Tuning a nanobody against a Bacteroidota HMA domain protein

The target was a protein from Bacteroidota containing a heavy-metal-associated (HMA) domain, and the sequence used may be just one domain of it. The site ran from a helix bearing E60, N61, Y64 and S65, through a loop with K67, G68 and I69, into a strand with K70 and R71. Another loop supplied K89.

Target sequence: MKHQKIKGFKQLFKGTLVMLMVFLSTTSLKAQSKVETIKIVASIYCDHCKQCGSCGSRLENAVYSLKGIKRVDVDEKAKTVNVVYNPKKVTPQQIRRAIAQVGFDADDVKADPTAYTKLDECCKKQ

Starting nanobody: QVQLQESGGGLVQPGGSLRLSCAASGTDFSINHMGWYRQAPGKERELVASIDPDGDTYYAESVEGRFTISRDNVKNTLYLQMNSLKPEDTAMYYCRDFMTSSWGQGTQVTVSS

The two are predicted to dock like this:
């Protein structure tokens, strides 16, 4: 009889523990995606290009290569880039560095000089 | 050479559904950000939805909950499932590859009674 009580209690306790572990597993919260927007000033010079879009496209492609980017809007005339992004996957500074690595200043981040020399001449400061 | 070919547009009544397809070639589709844009007459082209290589999506507020973007990396095809269509969804719909800034030629969607 004493062994039966102990087994029953252990079995009830084991069942409670399993149930608790199952509930913990099923209560895993998915991180809800949250987007933020940042405006970046970028050194996009396209006054002498046939198509201004070719200069902005290089910048846009670099930003889309990052994870967590949702939308990139380049305004070559205003020299601005609006980026919609998931702040859990990417930071504003990573976005600025990606722009700089393809040859454009991005706010206070300076363009990579080698990448700048590889830009089409019409995308450079005259 | 990146080529994007849209299909699946047509005439549909309000509340109806369409599924757009975009077949991609000349690119490594599985690593590309992709998106759908639309342009109504007299309006600028606007982003409708985008999807990254990991399957993360973004929707314009006007279509969220009604439209679903998806991709099939085996078939190199981008999809847009459009449900609960409204007359204001009438537009030319374009597929875009963000990595190459390539566009398709568009497929017309017309929602009218």
């Amino acid at each position: 009889m004493k062994h039966q009580k102990i087994k029953g209690f252990k079995q009830l306790f084991k069942g409670t523990l399993v149930m608790l572990m199952v509930f913990l597993s099923t209560t895993s919260l998915k991180a809800q995606s949250k987007v933020e927007t940042i405006k970046i000033v970028a050194s996009i010079y396209c006054d002498h290009c046939k198509q201004c879009g070719s200069c902005g496209s290089r910048l846009e492609n670099a930003v889309y290569s990052l994870k967590g980017i949702k939308r990139v809007d380049v305004d070559e005339k205003a020299k601005t880039v609006n980026v919609v992004y998931n702040p859990k996957k990417v930071t504003p500074q990573q976005i600025r560095r990606a722009i700089a690595q393809v040859g454009f200043d991005a706010d206070d981040v300076k363009a990579d000089p080698t990448a700048y020399t590889k830009l089409d001449e019409c995308c450079k400061k005259q | 050479q990146v080529q994007l070919q849209e299909s699946g547009g047509g005439l549909v009544q309000p509340g109806g559904s369409l599924r757009l397809s975009c077949a991609a070639s000349g690119t490594d589709f599985s690593i590309n950000h992709m998106g759908w844009y639309r342009q109504a007459p007299g309006k600028e082209r606007e982003l409708v939805a985008s999807i990254d290589p990991d399957g993360d999506t973004y929707y314009a507020e006007s279509v969220e909950g009604r439209f679903t973007i998806s991709r099939d990396n085996v078939k190199n095809t981008l999809y847009l499932q459009m449900n609960s269509l409204k007359p204001e969804d009438t537009a030319m719909y374009y597929c875009r590859d963000f990595m190459t800034s390539s566009w398709g030629q568009g497929t017309q969607v017309t929602v009218s009674s």

Residues are numbered sequentially along each chain, without an antibody numbering scheme. The nanobody began with CDR3 on the target's helix, CDR2 along its strand and loop lysines, and H33 of CDR1 against its Y64. All structures and binding effects here were computed, and none was tested by experiment. Every swap was made in the nanobody and compared with the parent sequence, meaning the best design up to that point.

Trial 1. D52N replaced a CDR2 aspartate that only grazed the target's G68. Checked in silico, it looked like a binder downgrade. The variant could not be placed reliably on the target. Asparagine keeps aspartate's size but drops its charge, which may have mattered so near the target's K67 and K70.

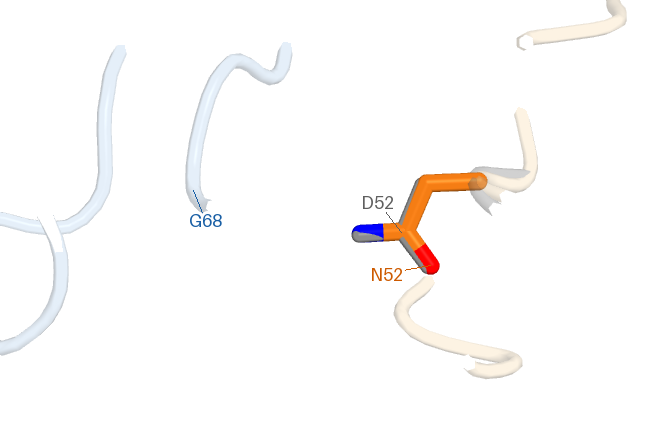
D52N near the target's G68, laid onto the parent's pose, with the old side chain gray, the new one orange and target residues blue. Only one of the repeated predictions is pictured each time, with dashes for its possible hydrogen bonds; the description keeps to bonds found in a majority of the models.

Trial 2. R96L removed the CDR3 arginine that formed a salt bridge with the target's E60. The change seemed to hurt predicted binding badly. No dependable pose emerged. Leucine is shorter and uncharged, so the likely cost was leaving that glutamate without its partner.

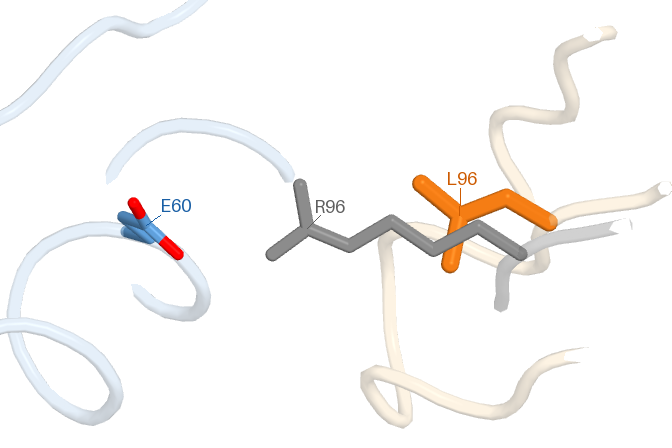
R96L with the target's E60.

Trial 3. Y58L and S101G came together. In CDR2, Y58 had rested against the target's K70 and R71, while S101 in CDR3 had hydrogen-bonded to its N61. The pair was predicted to weaken binding greatly. The modeled complex became uncertain. Losing a flat ring against long basic side chains could explain this, as could a more flexible CDR3, and the trial did not separate them.

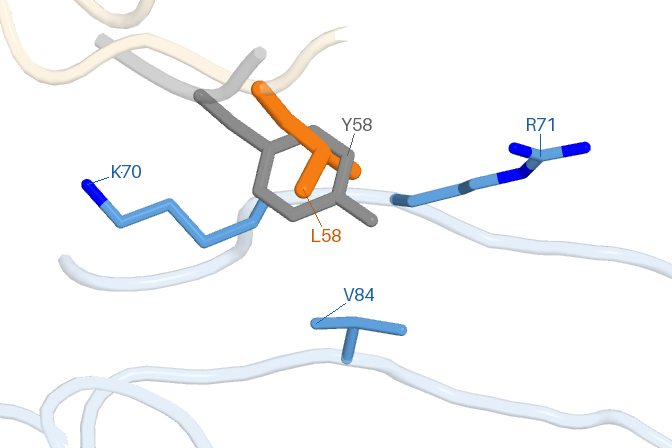
Y58L with the target's K70, R71 and V84.

Trial 4. M99N changed a CDR3 methionine that lay against the target's S65 and made a backbone hydrogen bond to its N61. For this binder, the swap was predicted to be about neutral, so it was not kept. N99 bonded instead to the backbone of the target's Y64, and the nanobody's H33 gained a bond to the backbone of target I69. The new contacts may simply have offset the old ones.

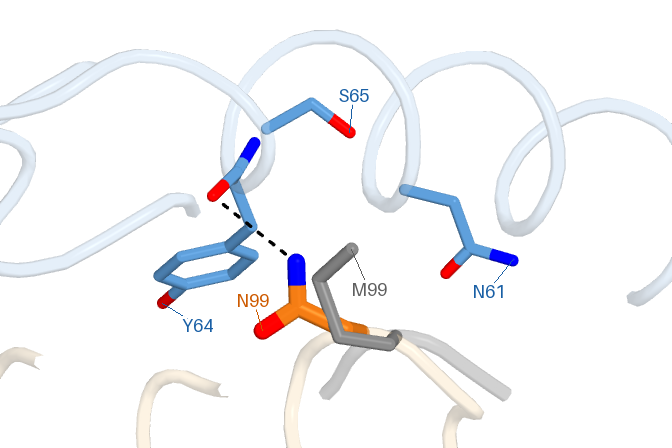
M99N with the target's N61, Y64 and S65.

Trial 5. S50Y put a large ring in place of a CDR2 serine that hydrogen-bonded to the backbone of the target's K70. Relative to the parent sequence, it was likely very detrimental to binding. The model gave no trustworthy placement. A serine that reaches the target's backbone sits close in, so tyrosine probably lacked room.

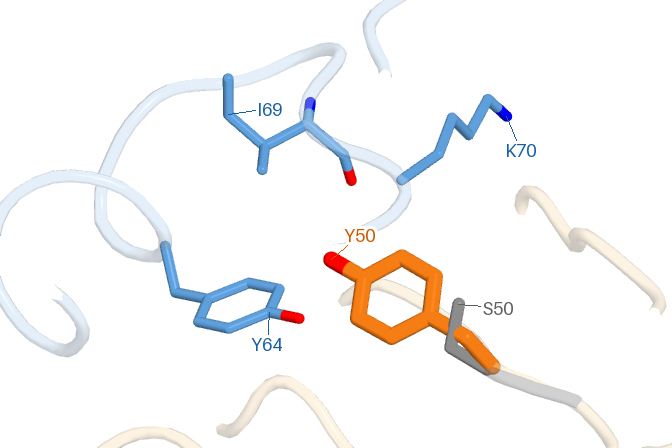
S50Y laid onto the parent's pose, with the target's Y64, I69 and K70.

Trial 6. R96P and T100S altered two CDR3 residues, the arginine paired with the target's E60 and a threonine that brushed its N61. When they were introduced, predicted binding fell sharply. The binding mode was unresolved. Proline cannot form the salt bridge and also constrains the backbone. That reading agreed with trial 2, although T100S may have contributed.

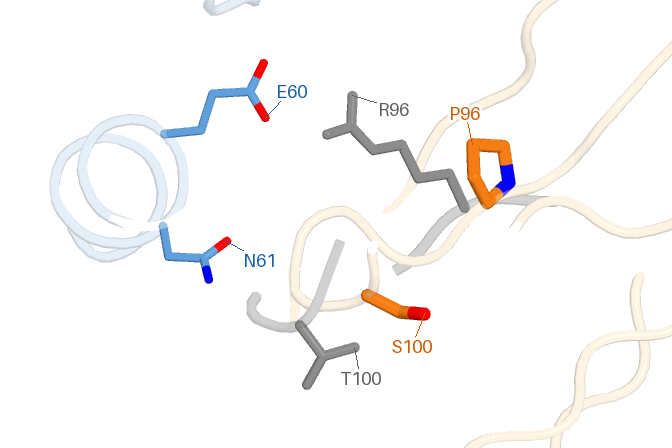
R96P and T100S with the target's E60 and N61.

Trial 7. F98M and S101A, both in CDR3, replaced a ring lying on the target's Y64 and the serine bonded to its N61. Checked in silico, the pair looked like an upgrade, and it was carried into the new parent sequence. M98 still leaned on Y64, while A101 only skimmed the target's S57 and N61. Elsewhere, the nanobody's H33 gained a hydrogen bond to the backbone of target I69, and its D52 and D54 formed salt bridges with target K89. Smaller side chains may have let the nanobody settle differently, but neither swap could be credited alone.

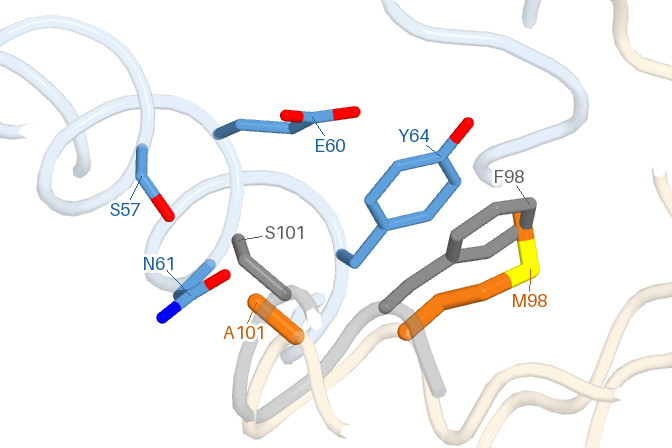
F98M and S101A with the target's S57, E60, N61 and Y64.

Trial 8. Y58T and Y59F changed neighboring CDR2 tyrosines. Y58 by now covered the target's K70, R71 and V84, whereas Y59 had no consistent contact. The change seemed to hurt modeled binding severely. No reliable complex was found. Threonine is too small to cover the same surface, making it the likelier cause, though the swaps were not tested apart.

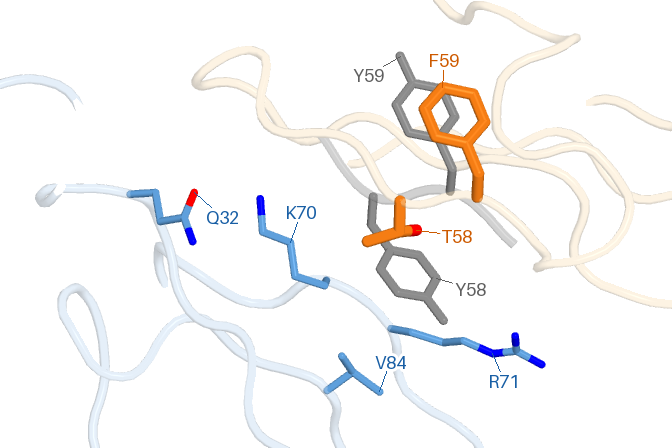
Y58T and Y59F with the target's Q32, K70, R71 and V84.

Trial 9. H33E was paired with Y59T. The CDR1 histidine had nestled against the target's Y64 and I69 and bonded to the I69 backbone, while Y59 had no lasting contact. Together they were predicted to weaken binding drastically. The pose was left in doubt. Glutamate lacks the ring and would ordinarily be unable to donate a hydrogen bond to a backbone carbonyl, but Y59T could have shared the blame.

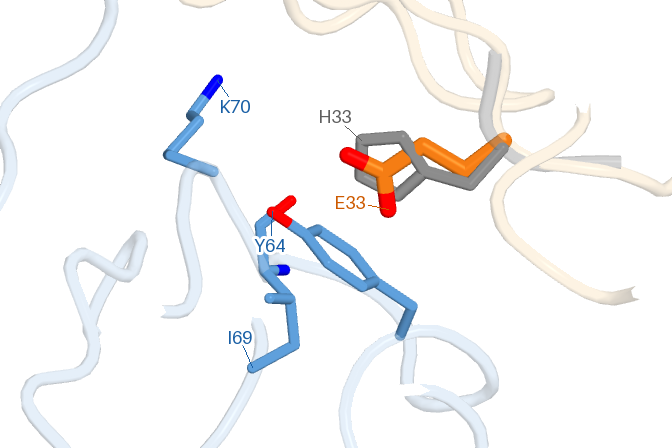
H33E laid onto the parent's pose, with the target's Y64, I69 and K70.

Trial 10. Y58F removed just the hydroxyl from the ring lying across the target's K70, R71 and V84. For this binder, it was predicted to hinder binding. F58 touched the same residues, so the contacts did not explain the decline. The hydroxyl may have suited the partly polar surroundings.

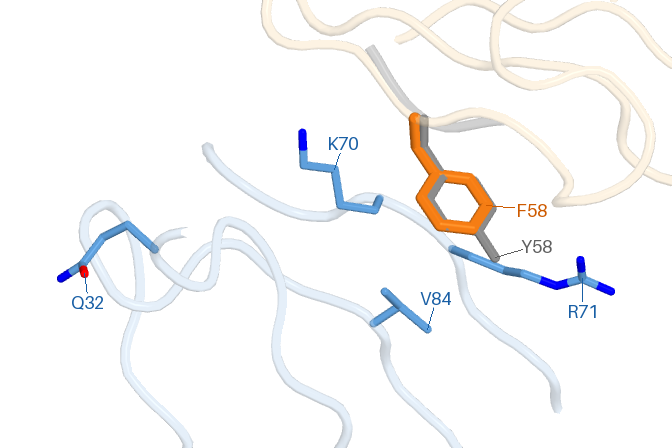
Y58F with the target's Q32, K70, R71 and V84.

Trial 11. Y58R and Y59W replaced the same ring over the target's K70, R71 and V84, along with its neighbor, which had no stable contact. Relative to the parent sequence, they were likely highly detrimental to binding. The variant found no convincing position. Arginine would bring positive charge to an already positive patch, and the bulky tryptophan may have added trouble.

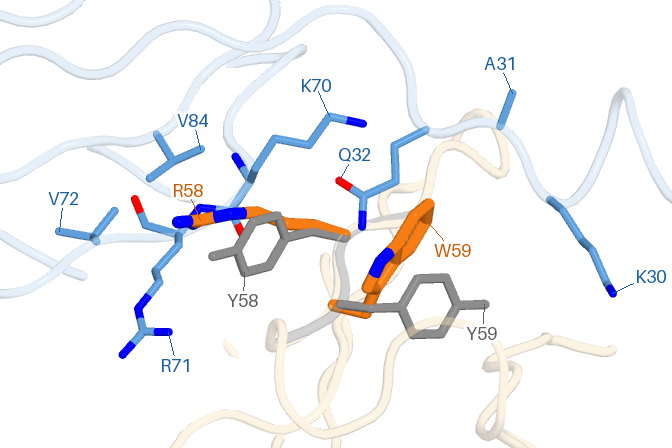
Y58R and Y59W laid onto the parent's pose, with the target's K30, A31, Q32, K70, R71, V72 and V84.

Trial 12. D28I exchanged a CDR1 aspartate that made no regular contact with the target. When it was introduced, predicted binding was essentially unchanged, and the parent sequence stayed. I28 did not engage the target either, which probably explained why so different a side chain mattered so little.

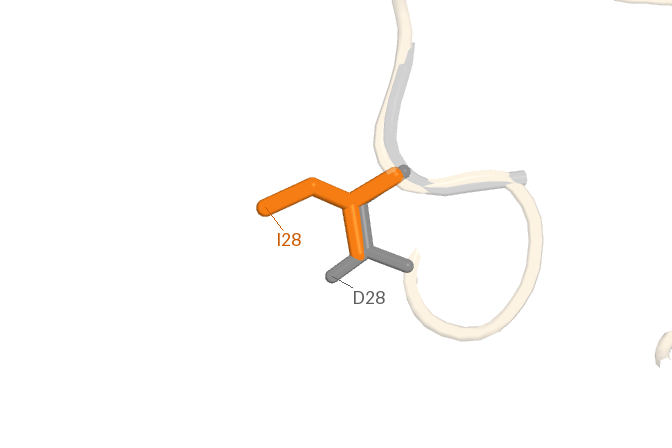
D28I, with no target residue close enough to draw.

Trial 13. M98D put a short, acidic side chain in place of the CDR3 methionine resting on the target's Y64. Checked in silico, it looked like a major upgrade and joined the parent sequence. D98 still lay against Y64. The nanobody's M99 regained its backbone hydrogen bond to target N61, while its D52 and D54 lost their salt bridges to target K89. These contacts did not readily explain so large a gain. Aspartate may have favored a better CDR3 shape, or complemented the target's overall positive charge.

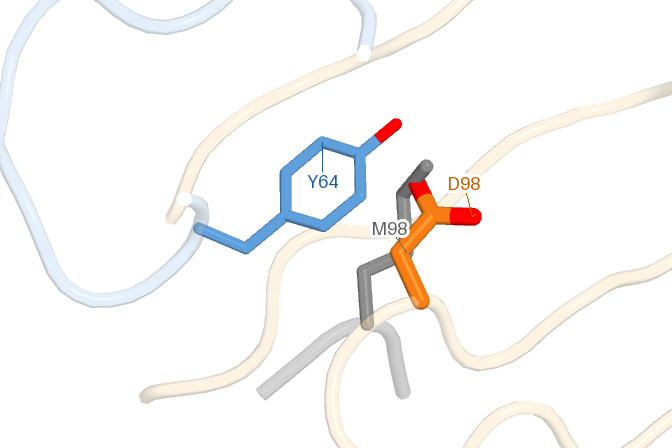
M98D with the target's Y64.

Trial 14. Y58F was tried on the updated parent sequence, where the tyrosine touched the target's Q32, V35, K70 and V84. The change seemed to do almost nothing to predicted binding and was not kept. F58 preserved all those contacts. Compared with trial 10, the ring had different neighbors, which may have made its hydroxyl less important.

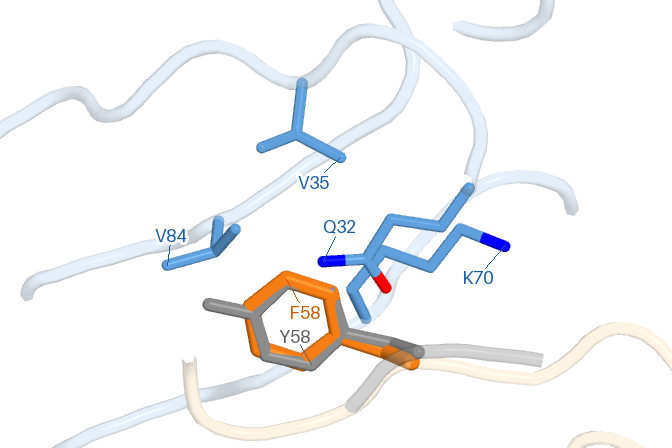
Y58F with the target's Q32, V35, K70 and V84.

Trial 15. D28I and Y58F were combined, changing the CDR1 aspartate away from the interface and the ring against the target's Q32, V35, K70 and V84. The combination was predicted to weaken binding. I28 stayed clear of the target, and F58 lost touch with Q32 while keeping the rest. That loss may have contributed, but each swap had been about neutral in trials 12 and 14, so the cause was unclear.

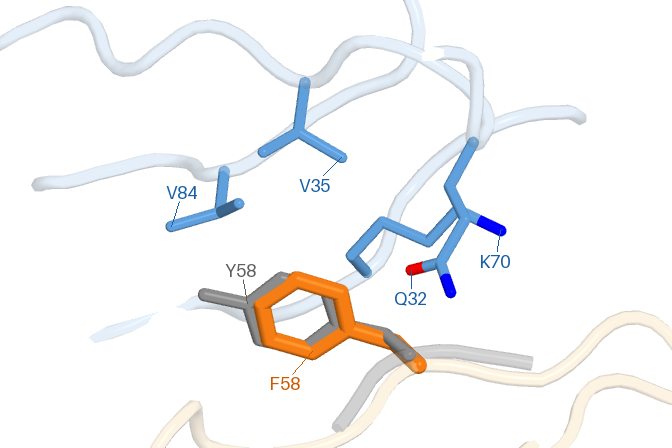
Y58F with the target's Q32, V35, K70 and V84.

Trial 16. D52E lengthened a CDR2 aspartate that at this stage had no persistent target contact. For this binder, it was predicted to help binding, and it entered the parent sequence. E52 lay against the target's G68, hydrogen-bonded to that residue's backbone and formed a salt bridge with target K70. The nanobody's D54 gave up its bridge to target K67. The extra methylene apparently brought the charge within reach of new partners, which fitted the predicted cost of removing that charge in trial 1.

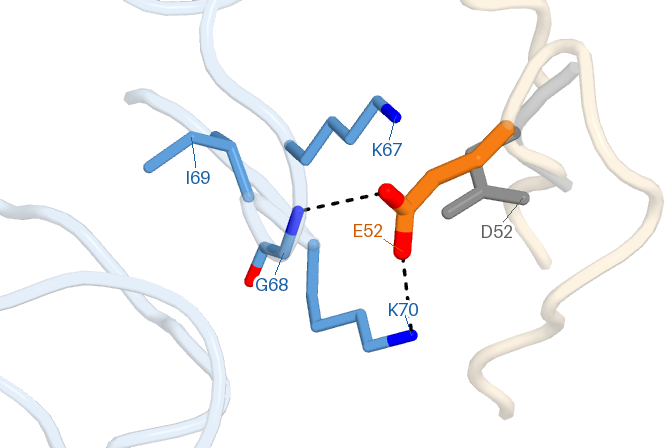
D52E with the target's K67, G68, I69 and K70.

Trial 17. D28I returned with M99Q. D28 had no sustained contact, while M99 lay against the target's Y64 and S65 and bonded through its backbone to N61. Relative to the parent sequence, the pair was likely neutral for binding, and it was not kept. I28 remained out of contact. Q99 retained the backbone bond and the Y64 contact, and added hydrogen bonds to the target's S65 and N61 backbone. Such bonds may only have replaced those the polar groups would otherwise make with water.

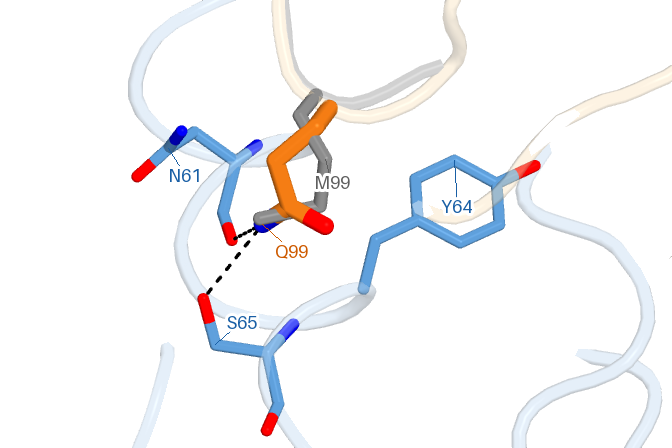
M99Q with the target's N61, Y64 and S65.

The best design came from trial 16. It carried D52E, F98D (by way of methionine) and S101A, had a confidently modeled interface, and was predicted to bind far better than the starting nanobody.

Final nanobody: QVQLQESGGGLVQPGGSLRLSCAASGTDFSINHMGWYRQAPGKERELVASIEPDGDTYYAESVEGRFTISRDNVKNTLYLQMNSLKPEDTAMYYCRDDMTASWGQGTQVTVSS

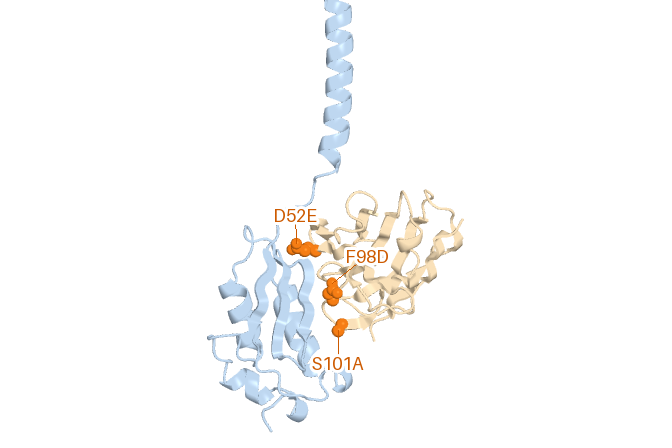
The final complex, with the target pale blue, the nanobody pale orange and side chains that differ from the start as orange spheres.

Along the target's helix, the predictions favored arginine at nanobody position 96 to pair with E60, and aspartate over methionine at 98, beside Y64. Position 99 was more forgiving, with polar amides bringing no net gain. H33 lay on the target's Y64 and bonded to its I69 backbone, and seemed worth keeping, although it was never changed alone.

Along the target's strand and loops, the predictions favored a small serine at nanobody position 50 to meet the K70 backbone, and a glutamate at 52 long enough to reach G68 and K70. The nanobody's D54 and D56, neither varied, paired with target K89. Position 58 did best with an aromatic ring over the target's Q32, V35, K70 and V84, and tyrosine was the safer choice. The nanobody's L47 also met target R71, while its Y59 backbone and E64 met target Q32.

The models argued against removing the charge at nanobody position 96 or 52, or putting bulk at 50. Every variant without a ring at 58 also fared poorly, though each carried a second swap. Changing position 28, away from the interface, offered no predicted benefit.